# Substitutions in a nanobody against bacterial GrpE

The target is the bacterial nucleotide exchange factor GrpE, possibly a single domain of it, and the binder is a nanobody. Every structure and outcome here is computed, and none rests on a binding measurement.

Target sequence: MGDSGEGLIDADSRIQERMEELERERKKRHGKTVRDPEKVRAYESLKLARKELEAQLAATTNDRRRTQLNQAIAEVDKRIAEASAALDS

Starting nanobody: EVQLVESGGGLVQPGRSLTLSCAASGFTIDDYRMGWYRQAPGKQRELVAAIIINIASYADSVKGRFTISRDNAKNSIYLQMNSLRPEDTALYYCAREDYRGPGYYADYWGQGTQVTVSS

Backbone model:
């Protein structure tokens, strides 16, 4: 067990870059429109929630719990899409 | 504005049950990790239970006795507390958690609701 955290920092960096890209794309579409900080915070919170749920899914072999986690991840993905669209409006 | 309002506390005998409620306004609870914390006199505030969507986690001291849940229509979370013990006596807080830096921290708290478990 030598290398811990392999890939985790890179995944966080990619998420940060993705959020900055989405913000730039929104500005291009709307010109001077400024993103609502509370909507950005909700979007960021959902992305972190997804990471946490994925970690729990990877840690369990219980079929019922895996089903619940997959359903929760799907719900989080739906909310991420909604939050992203709200940032573009 | 973000507000969290707890209710449902009271004085109960050991072994009994109590349900706490937390009504949220100014944000959608499903977008955040929500938590119940408690603080007994002279002790540090400690996490009791947290929920993301419908996935719950619990402190070891309450596993099997407490259940956190949410109701999207009321934008509320609940804490069902069964088999209460005197050591569960504390001021219970609802909290919204937010990402800043290396993990979650609570950025909004309610006023708290007192639970007293006494013979």
């Amino acid at each position: 067990m030598g290398d811990s955290g392999e890939g985790l920092i890179d995944a966080d960096s990619r998420i940060q870059e993705r959020m900055e890209e989405l913000e730039r794309e929104r500005k291009k579409r709307h010109g001077k429109t400024v993103r609502d900080p509370e909507k950005v915070r909700a979007y960021e919170s959902l992305k972190l929630a997804r990471k946490e749920l994925e970690a729990q899914l990877a840690a369990t072999t219980n079929d019922r719990r895996r089903t619940q986690l997959n359903q929760a991840i799907a719900e989080v993905d739906k909310r991420i899409a909604e939050a992203s669209a709200a940032l573009d409006s | 504005e973000v507000q969290l309002v707890e209710s449902g506390g009271g004085l109960v005998q050991p072994g009994r049950s109590l349900t706490l409620s937390c009504a949220a306004s100014g944000f959608t609870i499903d977008d955040y990790r929500m938590g119940w914390y408690r603080q007994a006199p002279g002790k540090q505030r400690e996490l009791v239970a947290a929920i993301i969507i419908n996935i719950a986690s619990y402190a070891d001291s309450v596993k099997g006795r407490f259940t956190i849940s949410r109701d999207n229509a009321k934008n509320s979370i609940y804490l069902q507390m069964n088999s209460l013990r005197p050591e569960d006596t504390a001021l219970y807080y609802c909290a919204r958690e937010d990402y800043r830096g290396p993990g979650y921290y609570a950025d909004y708290w309610g006023q708290g609701t007192q639970v007293t478990v006494s013979s």

Numbering is sequential along each chain and follows no antibody scheme. The site on GrpE is helical, with nonpolar residues such as Ala42, Leu46, Leu48, Ala72 and Val76 among charged ones, including Arg41, Glu52 and Arg79. Each step is compared with the incumbent, the best design so far, and only improvements are carried forward.

## Step 1: D31F

Binder Asp31, in CDR1, lies against target Ala42 and Leu46, with a backbone hydrogen bond to Ser45 and a salt bridge to Arg79. Phenylalanine is predicted to impair binding. The variant cannot be placed reliably, so the lost charge is only a possible cause.

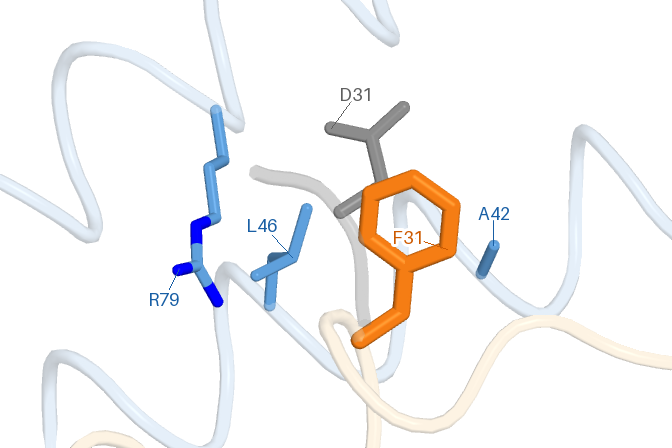
Binder D31F, with the old side chain gray, the new one orange, and target Ala42, Leu46 and Arg79 blue. Only one of the repeated predictions is pictured each time, with dashes for its possible hydrogen bonds; the discussion ignores those that don't recur across predictions.

## Step 2: I53V and D98N

In CDR2, Ile53 rests on target Ala72, Glu75 and Val76, while Asp98 in CDR3 grazes target Arg41. Predicted binding is much weaker. No dependable pose emerges, and the effects of trimming one side chain and neutralizing the other cannot be separated.

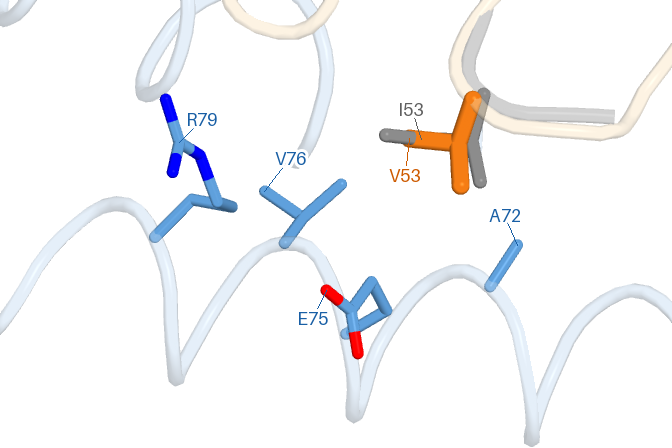
Binder I53V beside target Ala72, Glu75, Val76 and Arg79.

## Step 3: D30E and A56N

CDR1's Asp30 forms a salt bridge with target Arg79, and CDR2's Ala56 just reaches target Arg65. The pair is predicted to be deleterious. Both side chains grow, but the placement is too uncertain to show whether that matters.

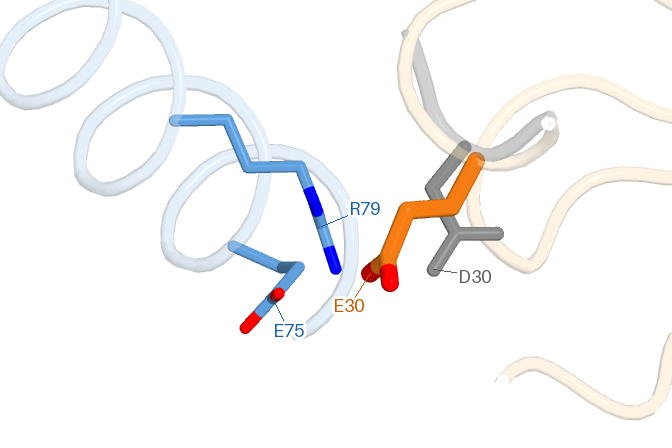
Binder D30E near target Glu75 and Arg79, with the variant laid onto the earlier pose.

## Step 4: D31L

Leucine replaces binder Asp31, the partner of target Ala42, Ser45, Leu46 and Arg79. The modelled interface deteriorates. Leu31 still meets Ala42 and Leu46 but loses the hydrogen bond and salt bridge, suggesting that nonpolar contact alone is insufficient here.

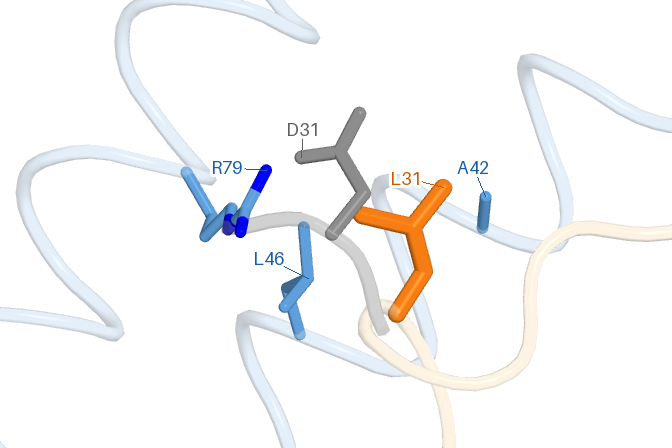
Binder D31L among target Ala42, Leu46 and Arg79.

## Step 5: R33H and Y99F

Arg33 in CDR1 brushes target Ser45 and Glu52, and Tyr99 in CDR3 leans on target Leu48. Together the substitutions are predicted to impair binding greatly. Without a trustworthy pose, the contacts offer no explanation.

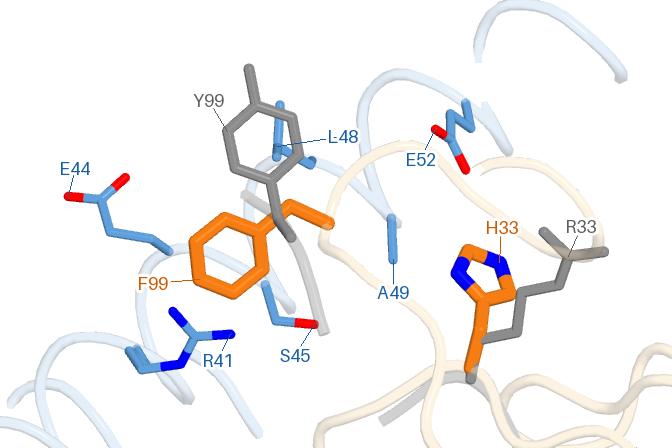
Binder R33H and Y99F near target Ser45, Leu48 and Glu52.

## Step 6: Y32H

The ring of Tyr32, in CDR1, covers target Arg41, Ala42 and Ser45. Histidine is predicted to be neutral, and the starting design remains the incumbent. His32 keeps only Ser45 but hydrogen-bonds to it, which may offset the smaller ring's lost packing.

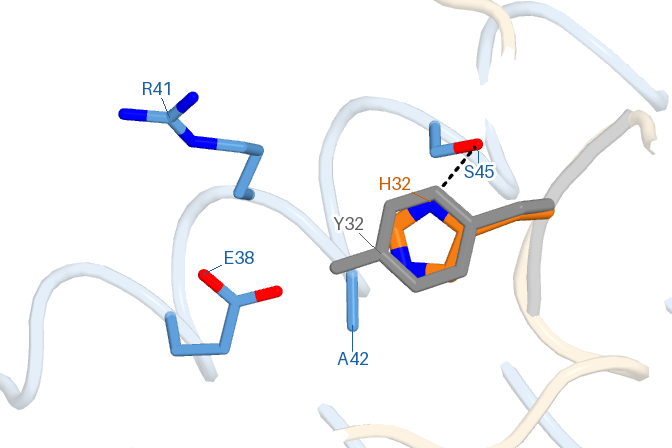
Binder Y32H beside target Glu38, Arg41, Ala42 and Ser45.

## Step 7: D30G and Y32F

Binder Asp30 pairs with target Arg79, while binder Tyr32 sits on target Arg41, Ala42 and Ser45. The combination is predicted to be beneficial and becomes the incumbent.

Phe32 retains the ring's contacts, so the hydroxyl appears dispensable. Gly30 gives up the salt bridge and only skims target Leu46 and Arg79, and binder Ile52 loses target Leu53. These contacts do not explain the gain. Glycine may let CDR1 settle more comfortably, but neither substitution can be credited alone.

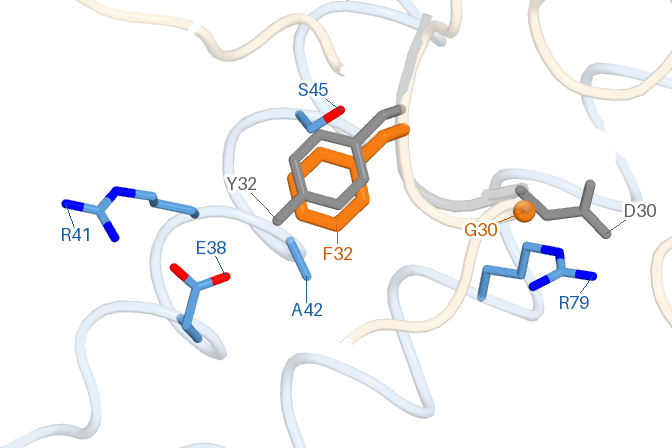
Binder D30G and Y32F with target Arg41, Ala42, Ser45 and Arg79.

## Step 8: Y104W

Tyr104, in CDR3, makes marginal contact with target Ala49 and Glu52. With tryptophan, predicted binding is essentially unchanged. Trp104 lies against target Leu48 and Glu52 and hydrogen-bonds to the latter, perhaps gaining little because water already solvates that carboxylate well.

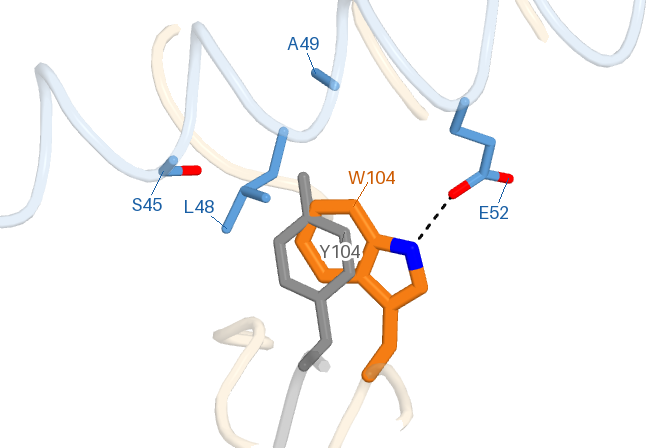
Binder Y104W beside target Leu48, Ala49 and Glu52.

## Step 9: D31F

Now flanked by Gly30 and Phe32, binder Asp31 still engages target Ala42, Ser45, Leu46 and Arg79. In this background, phenylalanine is predicted to be strongly deleterious. Phe31 keeps the packing and backbone hydrogen bond but merely rests against Arg79, which points to the missing polar interaction.

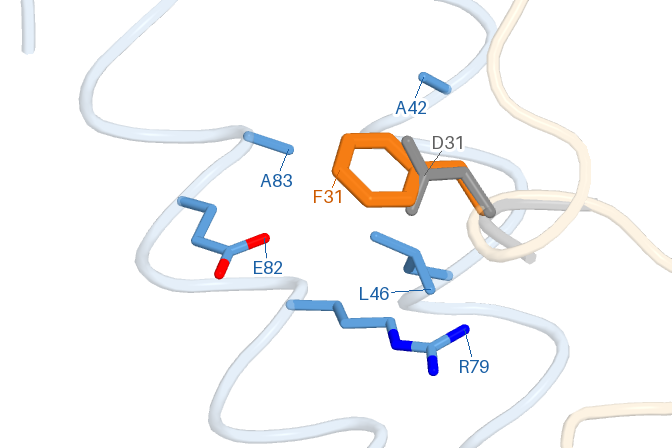
Binder D31F with target Ala42, Leu46, Arg79, Glu82 and Ala83.

## Step 10: D31F and Y104F

Phenylalanine replaces both binder Asp31, bridged to target Arg79, and binder Tyr104, at the fringe of target Ala49 and Glu52. The modelled interface deteriorates sharply. Phe31 again packs without a salt bridge, and Phe104 finds no lasting contact. Given step 9, D31F is probably enough to account for the loss.

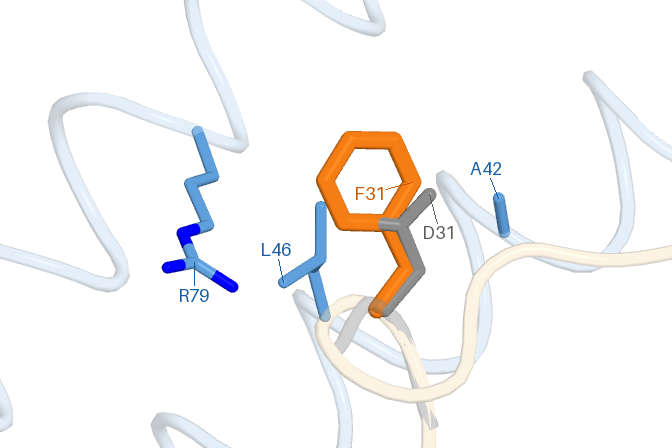
Binder D31F near target Ala42, Leu46 and Arg79, with the old binder laid onto the new pose.

## Step 11: D31N

An amide of similar size replaces the carboxylate through which binder Asp31 holds target Arg79. The substitution is predicted to be neutral, so aspartate stays.

Asn31 hydrogen-bonds to Arg79 and keeps target Ser45 and Leu46, though not Ala42. Binder Tyr99 also gains contact with target Glu52. A short polar partner for the arginine seems to matter more than a full charge.

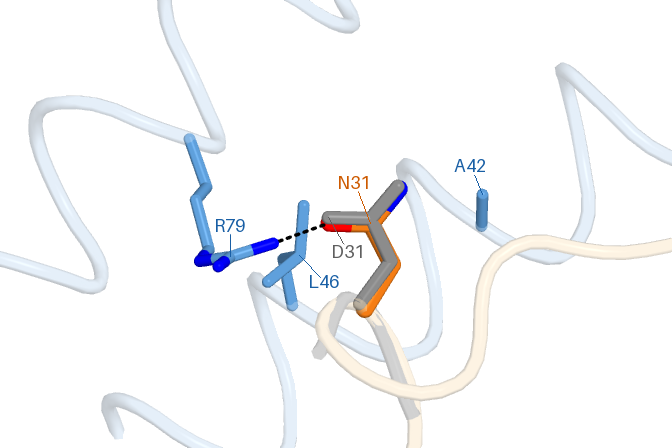
Binder D31N among target Ala42, Leu46 and Arg79.

## Step 12: A56G and Y104F

In the incumbent, Ala56 has no persistent target contact, and Tyr104 lightly touches target Ala49 and Glu52. Predicted binding stays about level. Phe104 settles on target Leu48 and Ala49, and binder Ile52 regains target Leu53. Neither the methyl nor the hydroxyl appears essential in this background.

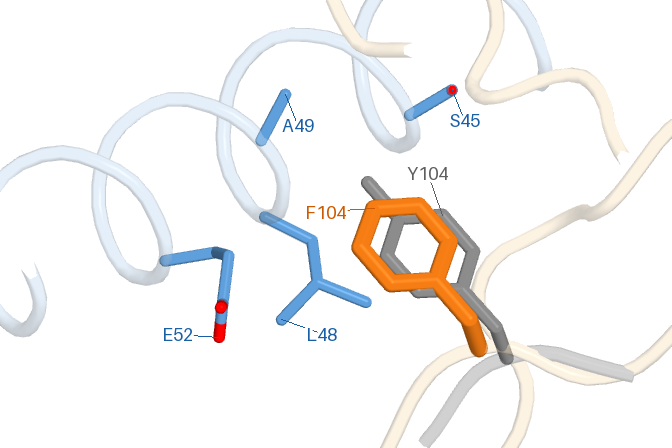
Binder Y104F beside target Ser45, Leu48, Ala49 and Glu52.

## Step 13: D31E and I52F

Binder Asp31 bridges to target Arg79, and Ile52 in CDR2 contacts target Ala49 and Glu52. Enlarging both is predicted to impair binding severely.

Glu31 touches target Ala42 and pairs with Lys39 instead of Arg79, while Phe52 meets target Leu46, Ala49 and Val76. Binder Gly30 gains a backbone hydrogen bond to Arg79, but binder Phe32 and Ile55 lose target Ser45 and Leu69, respectively. The added bulk at either position may shift the loops out of register.

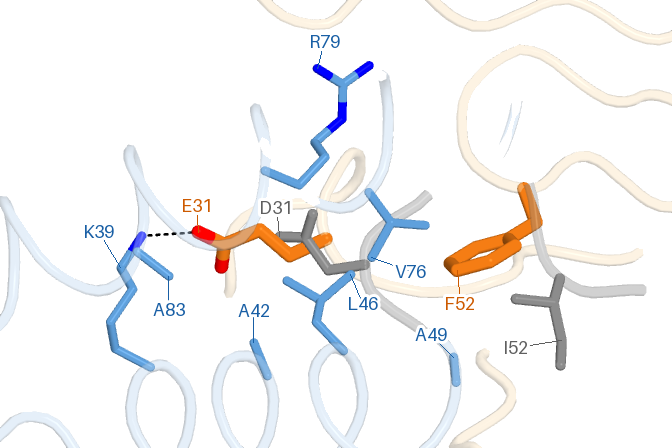
Binder D31E and I52F with target Lys39, Ala42, Leu46, Ala49, Val76 and Arg79.

## Step 14: F32D

Binder Phe32 spans target Arg41, Ala42 and Ser45. With aspartate, predicted binding is far weaker. The complex has no well-defined arrangement, but the position plausibly needs a ring's broad surface more than a charge complementary to Arg41.

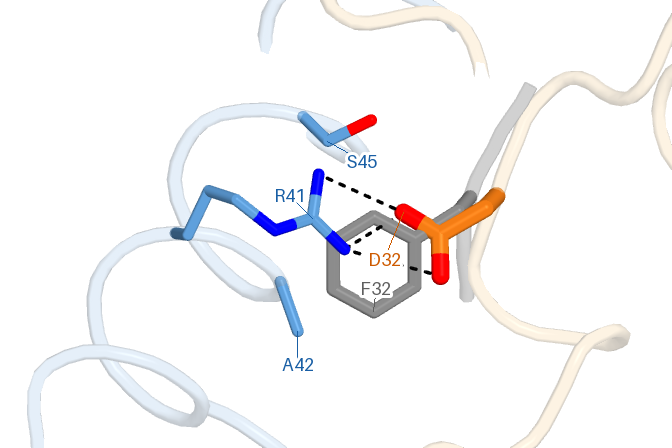
Binder F32D beside target Arg41, Ala42 and Ser45.

## Step 15: D31F and I53Q

This step alters binder Asp31, paired with target Arg79, and binder Ile53, seated on target Ala72, Glu75 and Val76. The result is predicted to be highly deleterious. Phe31 lacks the salt bridge, and Gln53 keeps Ala72 and Val76 but loses Glu75. Since D31F alone does great harm, glutamine's share is unclear.

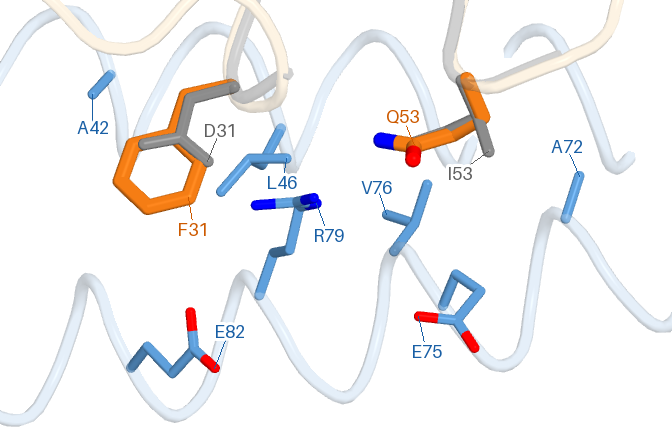
Binder D31F and I53Q with target Ala42, Leu46, Ala72, Glu75, Val76 and Arg79.

## Step 16: D98E

The incumbent's Asp98 forms a salt bridge with target Arg41. Lengthening it is predicted to be neutral. Glu98 preserves the bridge, and binder Arg100 is no longer close to Arg41. This ion pair apparently has room for either acid.

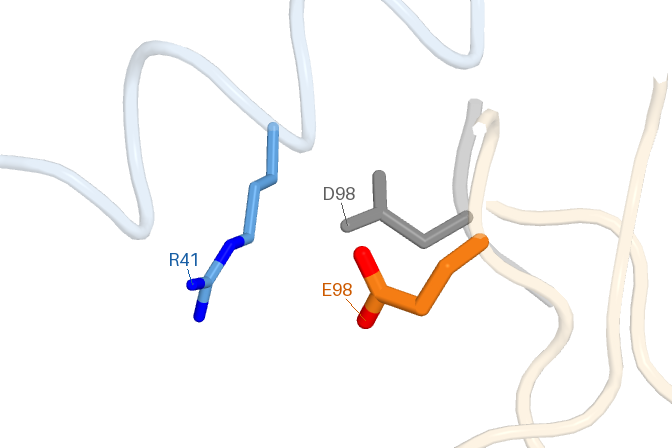
Binder D98E next to target Arg41.

## Step 17: G30P and D31I

Binder Gly30 skims target Leu46 and Arg79, and its neighbour Asp31 bonds to target Ser45 and Arg79. The modelled interface deteriorates greatly. No reliable pose is found; a stiffer backbone, the loss of Arg79's polar partner, or both could be responsible.

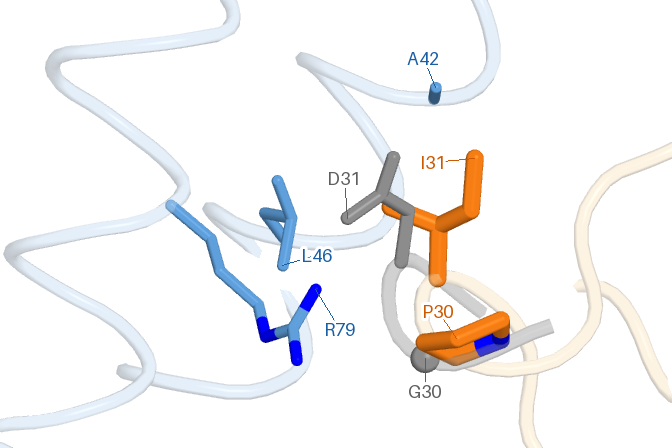
Binder G30P and D31I near target Ala42, Leu46 and Arg79.

## Step 18: Y99P

Proline replaces CDR3's Tyr99, whose ring rests on target Leu48. The substitution is predicted to improve binding and joins the incumbent.

Pro99 sits against target Glu44 and Ser45, and binder Arg100 no longer lies near the like-charged target Arg41. Proline restricts the backbone and may hold CDR3 in a shape that suits the helix. Relief of repulsion is probably not the whole reason, since it also occurs in step 16 without benefit.

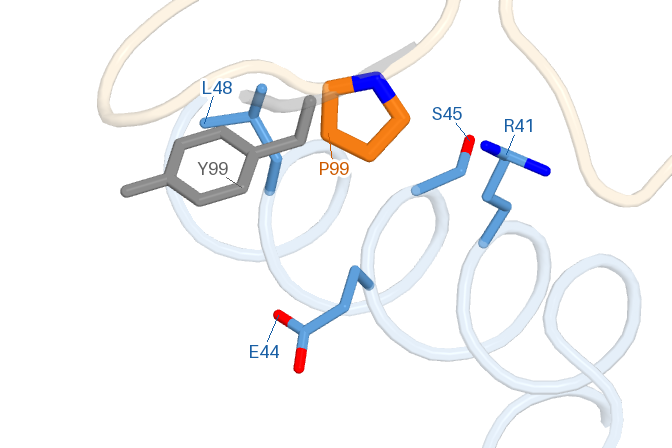
Binder Y99P beside target Arg41, Glu44, Ser45 and Leu48.

## Step 19: E97N and Y104F

Glu97 in CDR3 has no stable target contact. Binder Tyr104 now hydrogen-bonds to the backbone of target Ser45 and Ala49 and lies on Leu48 and Glu52. Predicted binding is about the same, and the incumbent stands.

Asn97 grazes target Leu48, and Phe104 disengages. Elsewhere, binder Val2 meets target Glu38, binder Asn54 gains a backbone hydrogen bond to target Gln68, and binder Arg100 returns near target Arg41. The gains and losses may cancel.

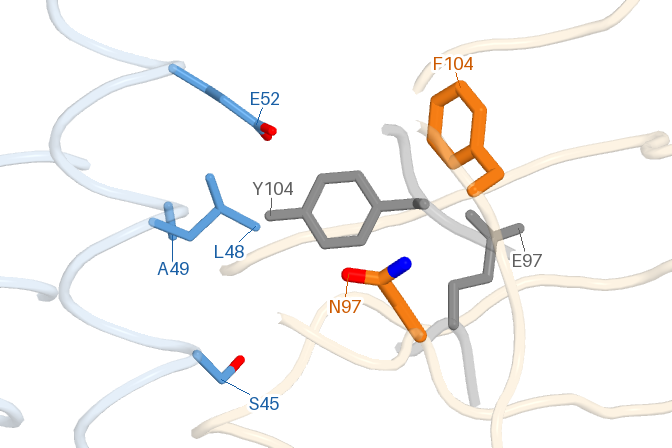
Binder E97N and Y104F near target Ser45, Leu48, Ala49 and Glu52.

## The final design: D30G, Y32F and Y99P

The best design comes from step 18. Its interface is modelled with confidence, and its predicted binding is much stronger than that of the start.

Final nanobody: EVQLVESGGGLVQPGRSLTLSCAASGFTIGDFRMGWYRQAPGKQRELVAAIIINIASYADSVKGRFTISRDNAKNSIYLQMNSLRPEDTALYYCAREDPRGPGYYADYWGQGTQVTVSS

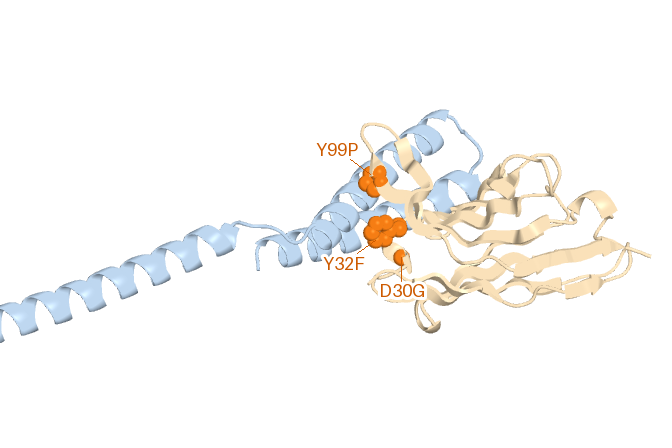
The final complex, with the target pale blue, the binder pale orange and side chains that differ from the start as orange spheres.

## What GrpE wants from a binder

In CDR1, the predictions favor a short polar residue at position 31, aspartate or asparagine, that can bond to target Arg79. Position 32 suits a ring against the target helix around Ser45, and phenylalanine there does best in combination with Gly30.

In CDR2, the favored design presents aliphatic side chains: Ile52 on target Ala49, Ile53 on target Ala72, Glu75 and Val76, and Ile55 on target Leu53, Gln68, Leu69 and Ala72. This rests mainly on contacts, since none of these positions is varied alone.

In CDR3, the predictions favor Pro99 and accept either acid at position 98 opposite target Arg41, while binder Arg96 pairs with target Glu38. Position 104 tolerates different aromatic rings.

The predictions argue most clearly against hydrophobic residues at binder position 31 and aspartate at 32. They also disfavor the pairs D31E with I52F, I53V with D98N, R33H with Y99F, and D30E with A56N, without showing which member of each is responsible.